# Mutating a minibinder against an MpsC domain protein

The target was a Na+-translocating membrane potential-generating system MpsC domain-containing protein from Planctomycetia; the sequence used may represent one domain of it.

Target sequence: MSKADLNVAEQLAAVIEKYQLERTGHAPTSVSVILGEDTLVVTLRDALTKAERTLAQTREGAARVQEFHRKLFASSEDQLSAEILRITGRKVQESAAEIQPDTGTVVHAFTTGAMVQMFMLTKEEPPPLSDETKSELVIDKGKDGGMGQGHDEGGSG

Starting sequence of the 82-residue minibinder: MSEEYKKLKKEVAKIVKKLKKMKGKSEEEALDILDELLDKYGPGLYEFFDELFEAFASAVGLSPDNQSFIMKMYDRFAKALQ

Predicted starting complex, target first:
């Protein structure tokens, strides 16, 4: 990422964090931004309120929390799209939200019509990869092999 | 912070203070009050969910982790979001 891209990612994280705090009364513990050529993915960790964490202790409550956050995102979509356009100069064509109630993780995806699939990875997993497995992972990540430059998270924090 | 947010925060603080002075309310009465608040202030009230729950729990005599009442409040906020 260039220096300009890091600045944009920081602005996006701050705006989305502020919107989430103002809309829910609860600040996420972290906001991560992945900004690609035509895709923006924002991950908010610990994004559930105290009451929502209580609800999420049951399957029924967790399902209600998921549905609520999808509706909350839909109601904020125009405002978030306007902020994204202002900060990036790029128009949002499609957006979606996914919520993991068990972890309190909320993910917002903004695209130009591309299909987005999201996988939540475990933390601090050393990669005991064989040459064959390593090749498959690199190939599966597509043409921008550079996207996986940090895929060897050799235990650094 | 928007001017609208600051006004809502002040109104909610007044409502919470008033509710904490109430005693002997039923769950139904508390939910009726919530319905009126949602009609007046809209789904933006959700930011104050935890504060409102504490106030309603005080007025009704509910435990702080009453899942059933939290769910009933949550369902009303969900409907307000469309």
């Amino acid at each position: 990422m260039s220096k300009a891209d890091l600045n944009v990612a920081e602005q996006l994280a701050a705006v989305i964090e502020k919107y989430q705090l103002e809309r829910t009364g609860h600040a996420p513990t972290s906001v991560s931004v992945i900004l690609g050529e035509d895709t923006l993915v924002v991950t908010l960790r610990d994004a559930l309120t105290k009451a929502e964490r209580t609800l999420a202790q049951t399957r029924e409550g967790a399902a209600r929390v998921q549905e609520f956050h999808r509706k909350l995102f839909a109601s904020s979509e125009d405002q978030l799209s306007a902020e994204i356009l202002r900060i990036t100069g790029r128009k949002v064509q499609e957006s979606a939200a996914e919520i993991q109630p068990d972890t309190g993780t909320v993910v917002h995806a903004f695209t130009t019509g591309a299909m987005v699939q999201m996988f939540m990875l475990t933390k601090e997993e050393p990669p005991p990869l064989s040459d064959e497995t390593k090749s498959e992972l690199v190939i599966d990540k597509g043409k921008d092999g550079g996207m996986g430059q940090g895929h060897d998270e050799g235990g650094s924090g | 912070m928007s001017e609208e947010y600051k006004k809502l925060k002040k109104e909610v603080a007044k409502i919470v203070k008033k509710l904490k002075k109430m005693k002997g309310k039923s769950e139904e009465e508390a939910l009726d009050i919530l319905d009126e608040l949602l009609d007046k202030y809209g789904p933006g009230l959700y930011e104050f969910f935890d504060e409102l729950f504490e106030a309603f729990a005080s007025a009704v005599g509910l435990s702080p982790d009453n899942q059933s009442f939290i769910m009933k409040m949550y369902d009303r906020f969900a409907k307000a979001l469309q």

The site on the target was mostly helical, formed by residues within K18 to G25 and T49 to S75. The starting binder faced it with helices 3 and 4. Every structure and binding outcome here was computed rather than measured. Each trial was compared with its parent sequence, the best design up to that point, and all mutations were in the binder.

## Trial 1: Y46F

Per the model, Y46F moved binding upward. On helix 3, tyrosine had rested against target T24 and F68 and hydrogen-bonded to E52. Phenylalanine kept the packing without that bond, while binder Q67 gained hydrogen bonds to target T58 and the L55 backbone. The hydroxyl may have cost more to bury than its bond repaid. Y46F was carried forward.

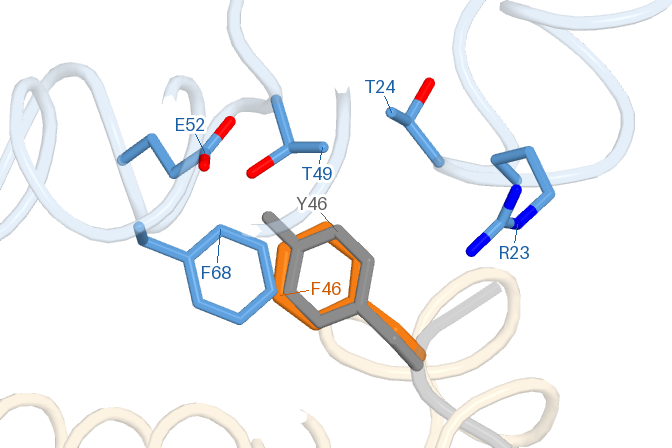
Y46F, with the old side chain in gray, the new in orange, and target residues including T24, E52 and F68 in blue. The close-ups each come from a single predicted structure, whose polar contacts are dashed; the discussion ignores those that don't recur across predictions.

## Trial 2: Y74F

With Y74F present, predicted binding was diminished. This helix 4 tyrosine lay among target E52, L55, R64, V65 and F68. Phenylalanine preserved those contacts but could not hydrogen-bond to E52, suggesting that this hydroxyl was well placed to pair with the carboxylate. Y74 was retained.

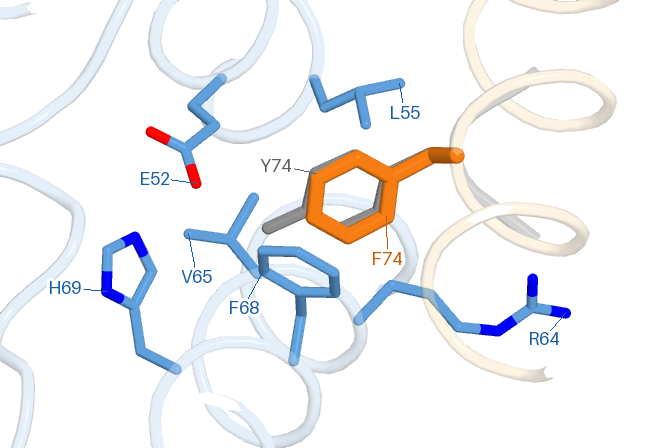
Y74F among target E52, L55, R64, V65 and F68.

## Trial 3: D50Y

Consider next D50Y, which badly hurt modelled binding. The helix 3 aspartate had hydrogen-bonded to the backbone of target K50 and A51, a role suited to a compact carboxylate. The variant could not be placed reliably on the target, perhaps because a bulky ring could not reproduce that geometry. The parent sequence stood.

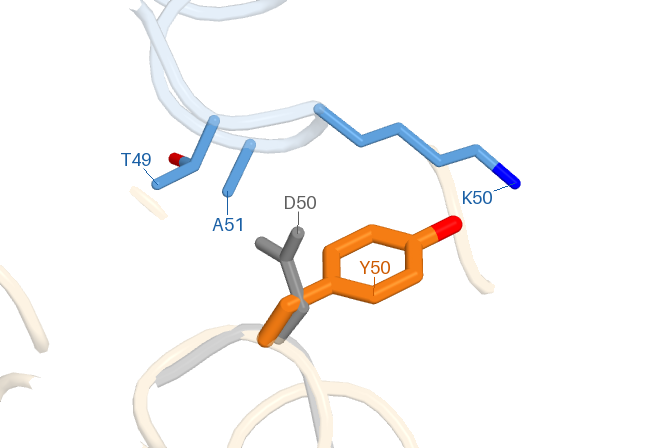
D50Y, laid onto the earlier design's pose, beside target T49, K50 and A51.

## Trial 4: F46Q and M71V

Versus the parent sequence, F46Q with M71V was predicted to bind far worse. Binder F46 had contacted target T24 and F68, while M71 on helix 4 reached target L55, E60 and R64. No dependable binding mode emerged. Either the polar glutamine or the shorter valine could have weakened packing, and the pair was discarded.

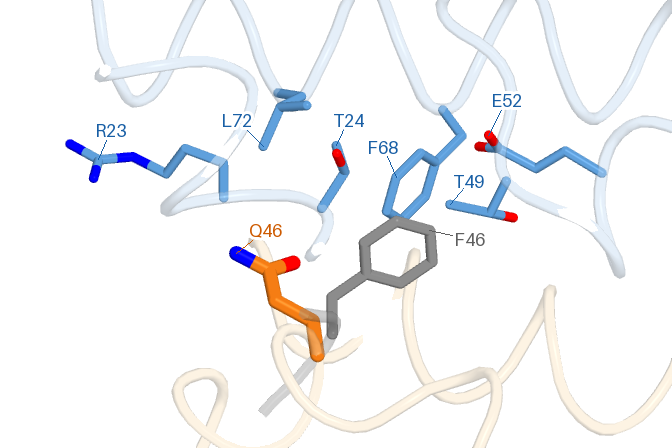
F46Q near target T24, E52 and F68.

## Trial 5: M71L and D75F

After M71L and D75F, computed binding fell steeply. Leucine put a branched chain where flexible methionine had met target L55, E60 and R64, and phenylalanine removed the helix 4 charge that formed a salt bridge with R64. The resulting complex was too uncertain to interpret, so neither mutation could be blamed alone. Neither was kept.

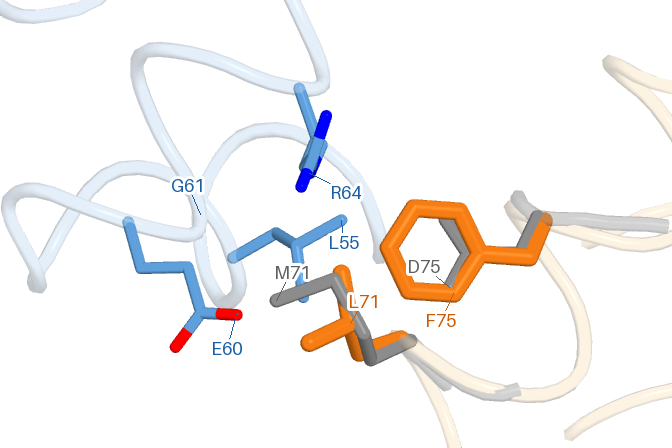
M71L and D75F with target L55, E60, G61 and R64.

## Trial 6: I70G

In the presence of I70G, modelled binding appeared greatly diminished. Isoleucine on helix 4 had covered target A51, T54 and L55, whereas the variant found no convincing orientation. Glycine removes the nonpolar side chain and tends to destabilize helices, and either effect may have mattered. I70 stayed.

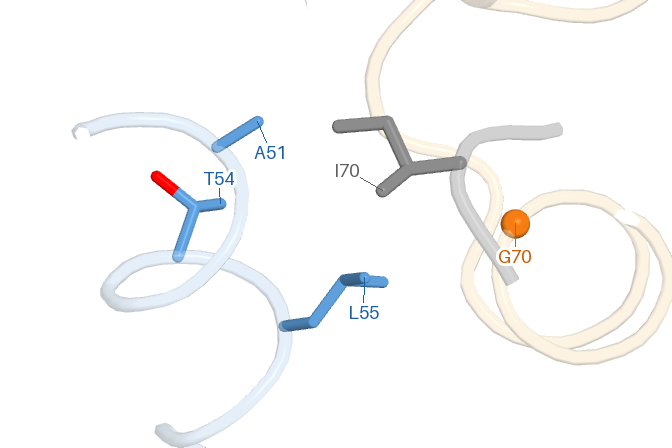
I70G opposite target A51, T54 and L55.

## Trial 7: F49I

The next mutation, F49I, hurt predicted binding. On helix 3, isoleucine kept the ring's contact with target A51 and added T49, and binder A78 gained contact with target F68. However, binder E47 lost touch with target T24, as did binder I70 with target A51. The branched side chain may have unsettled the surrounding fit, and it was not adopted.

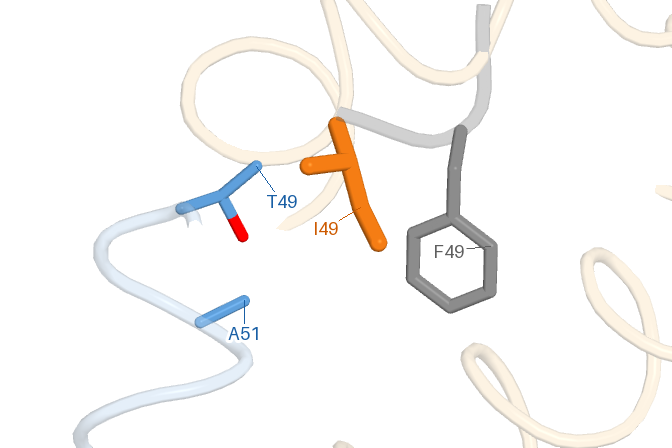
F49I beside target T49 and A51.

## Trial 8: I70V and Y74F

Compared with the parent sequence, I70V with Y74F was expected to bind far worse. The pair shortened the side chain facing target A51, T54 and L55 and removed the hydroxyl bonded to target E52, leaving no reliable placement. Y74F alone had been less damaging, which implied that isoleucine's extra carbon mattered, at least in this combination. Both were dropped.

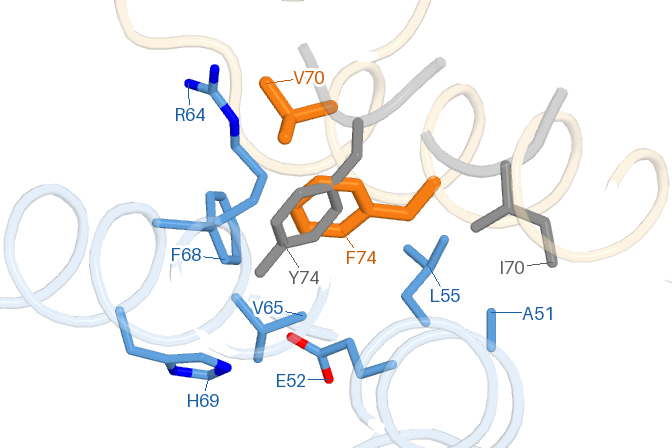
I70V and Y74F with target A51, E52, L55 and F68.

## Trial 9: E47F and L81I

According to the model, binding rose after E47F and L81I. Glutamate on helix 3 had touched target E22, T24 and G25, while phenylalanine touched only G25. On helix 4, isoleucine retained leucine's contacts with target F68, K71 and L72. Removing a negative charge near target E22 may have helped, as may the reshaped packing at position 81, but the effects were not separated. Both mutations entered the parent sequence.

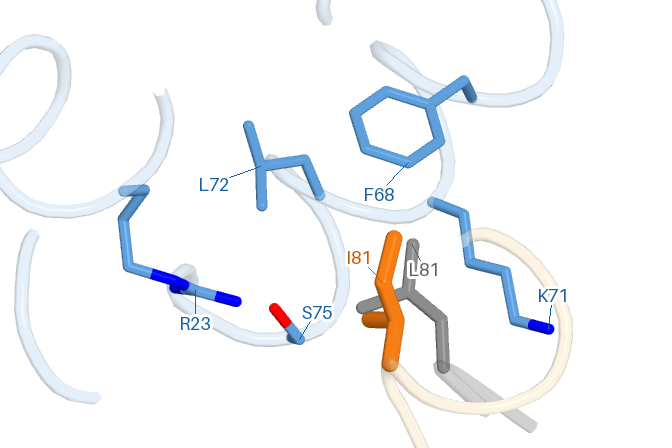
L81I near target F68, K71 and L72.

## Trial 10: F46Y

With the reversion F46Y, predicted binding was sharply reduced. Tyrosine maintained the packing against target T24 and F68 and restored the hydrogen bond to E52, so the contacts alone did not explain the loss. The result agreed with trial 1: an added hydrogen bond need not be a net gain, since polar groups must shed water to form it. F46 remained.

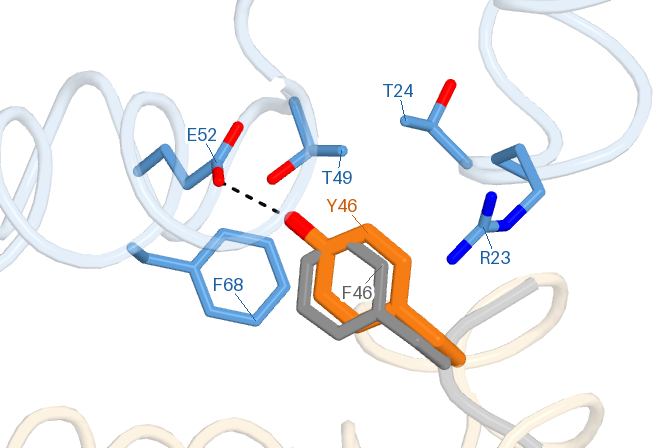
F46Y alongside target T24, E52 and F68.

## Trial 11: F77K

Now consider F77K, which severely hurt computed binding. The helix 4 phenylalanine had only grazed target F68. Lysine lay against that residue, but binder F46 lost its contacts with target T24 and F68. F77 may therefore have acted indirectly, supporting the neighboring hydrophobic packing. The mutation was set aside.

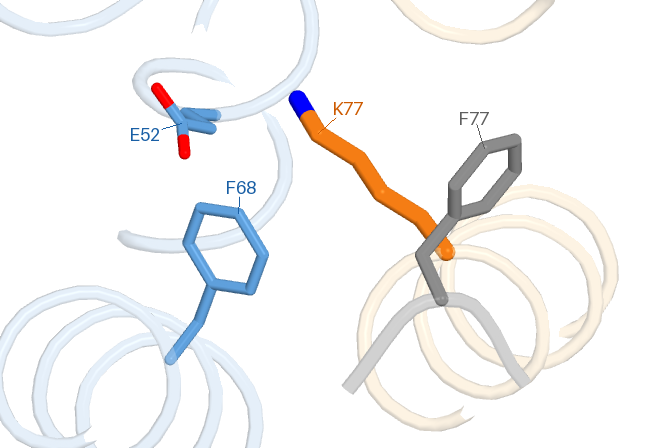
F77K with target E52 and F68.

## Trial 12: M1L

Versus the parent sequence, M1L was predicted to bind about equally well. Methionine in the binder's N-terminal loop had made no persistent target contact, whereas leucine reached target L21. A contact from a presumably mobile chain end seemed to add little, and M1 was kept.

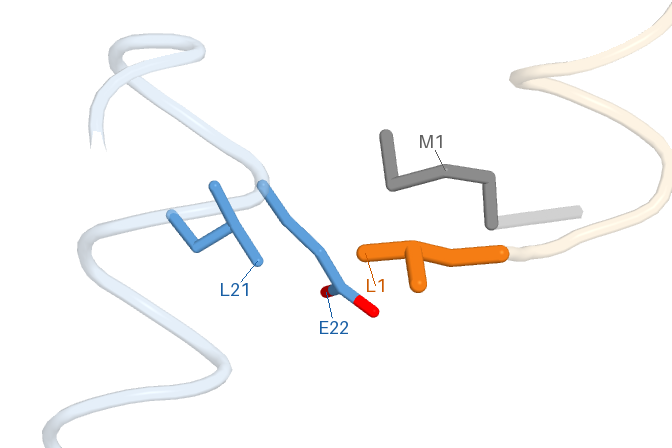
M1L near target L21 and E22.

## Trial 13: Y74F

Per the model, Y74F in the updated parent sequence moved binding far downward. The ring again kept its neighbors but lost the hydrogen bond to target E52. A new contact between binder F46 and target E52 evidently did not compensate. This reinforced the case for the hydroxyl, and Y74 was retained.

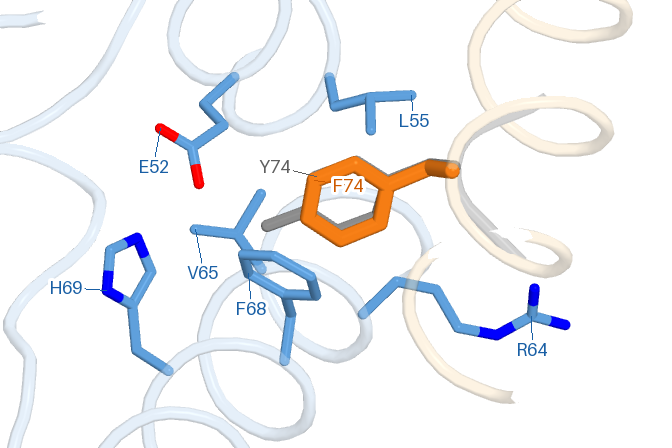
Y74F surrounded by target E52, L55, R64, V65 and F68.

## Trial 14: F47A

In the presence of F47A, modelled binding appeared enhanced. Phenylalanine had leaned on target G25, while alanine only brushed E22 through G25. Meanwhile binder M1 settled against target L21, and the backbone of binder S2 hydrogen-bonded to target E22. A small, helix-favoring residue may have let the N-terminus approach this edge of the site. F47A was carried forward.

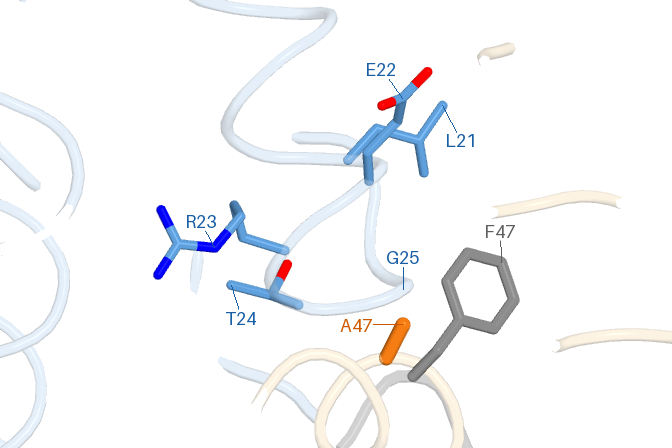
F47A facing target L21 through G25.

## Trial 15: Y5F and F46W

The next pair, Y5F and F46W, greatly hurt predicted binding. Position 5 on helix 1 still touched target E22. Tryptophan kept target T24 and F68 and added E52, while binder M1 lost target L21. The larger ring may have crowded the site, although loss of the Y5 hydroxyl could also have contributed. Neither mutation was adopted.

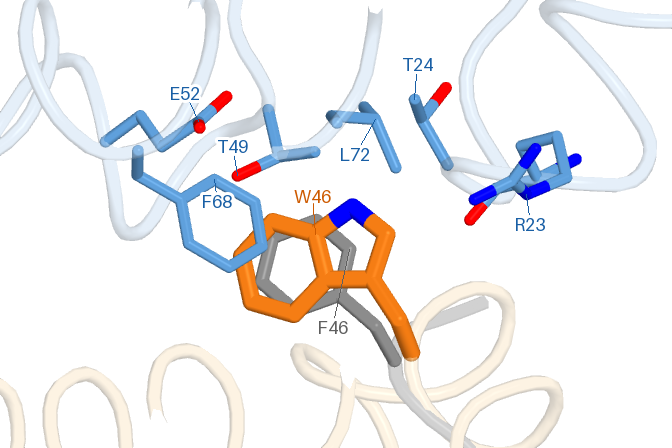
F46W among target T24, E52, F68 and L72.

## Trial 16: F46S

Relative to the parent sequence, F46S was computed to bind worse. Serine exchanged the ring's packing against target T24 and F68 for a hydrogen bond to the R23 backbone. Binder A47 and D50 gained hydrogen bonds to target R23 and T49, respectively, while binder Q67 lost its packing against target T54. The polar gains apparently could not replace the nonpolar surface, so F46 stayed.

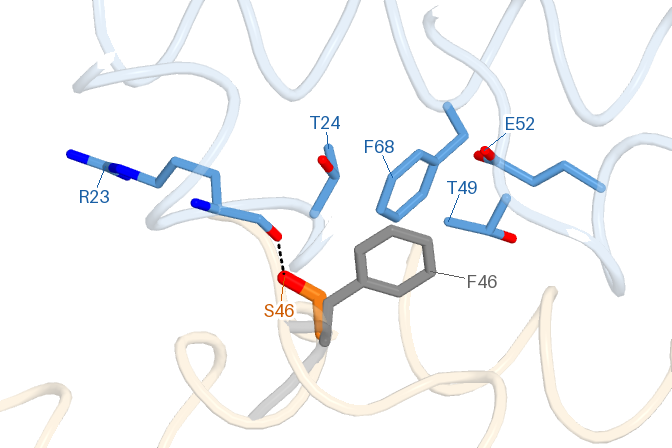
F46S near target R23, T24 and F68.

## Trial 17: Q67N

After Q67N, modelled binding moved neither clearly up nor down. The shorter amide on helix 4 kept the hydrogen bond to the target T54 backbone but gave up packing against T54 and T58, suggesting that this packing contributed little. The parent sequence was unchanged.

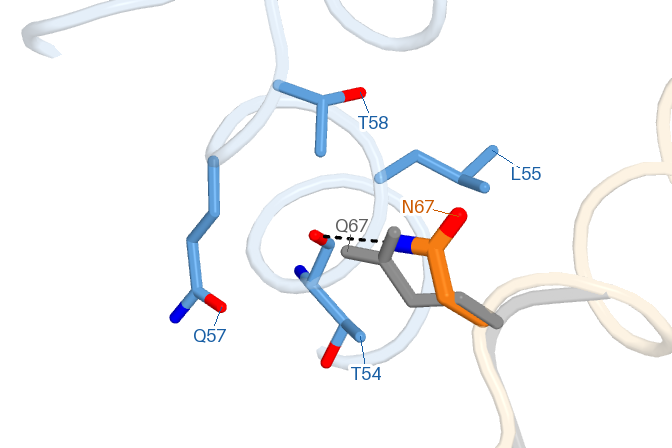
Q67N beside target T54, L55 and T58.

## The resulting design and the target's preferences

The best design came from trial 14 and carried Y46F, E47A and L81I relative to the start. It was predicted to bind far better than the starting sequence, with a confidently modelled interface.

Final sequence: MSEEYKKLKKEVAKIVKKLKKMKGKSEEEALDILDELLDKYGPGLFAFFDELFEAFASAVGLSPDNQSFIMKMYDRFAKAIQ

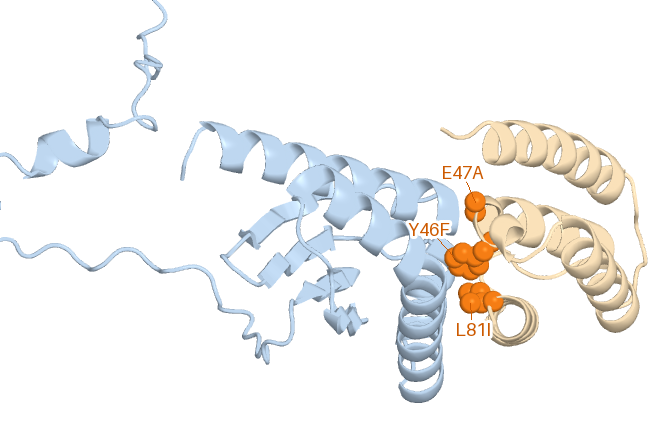
The final complex, with the target in pale blue, the binder in pale orange and side chains that differ from the start as orange spheres.

The predictions favored hydrophobic packing across target T24, A51, L55 and F68, supplied by binder F46, F49 and I70, with F77 apparently in support and I81 alongside. They also favored specific polar partners: binder Y74 for target E52, and binder D50 for the backbone of target K50 and A51. Binder M71 and the salt bridge from D75 to target R64 were part of the preferred interface, though they were changed only in paired mutations.

Binder position 47 did best with a small alanine, position 67 accepted either amide, and position 1 tolerated leucine. The predictions argued against removing the Y74 hydroxyl, trimming I70, or placing isoleucine at 49, a bulky ring at 50 or lysine at 77. At position 46 they favored a plain phenyl ring over tyrosine or serine, even though both offered the target a hydrogen bond.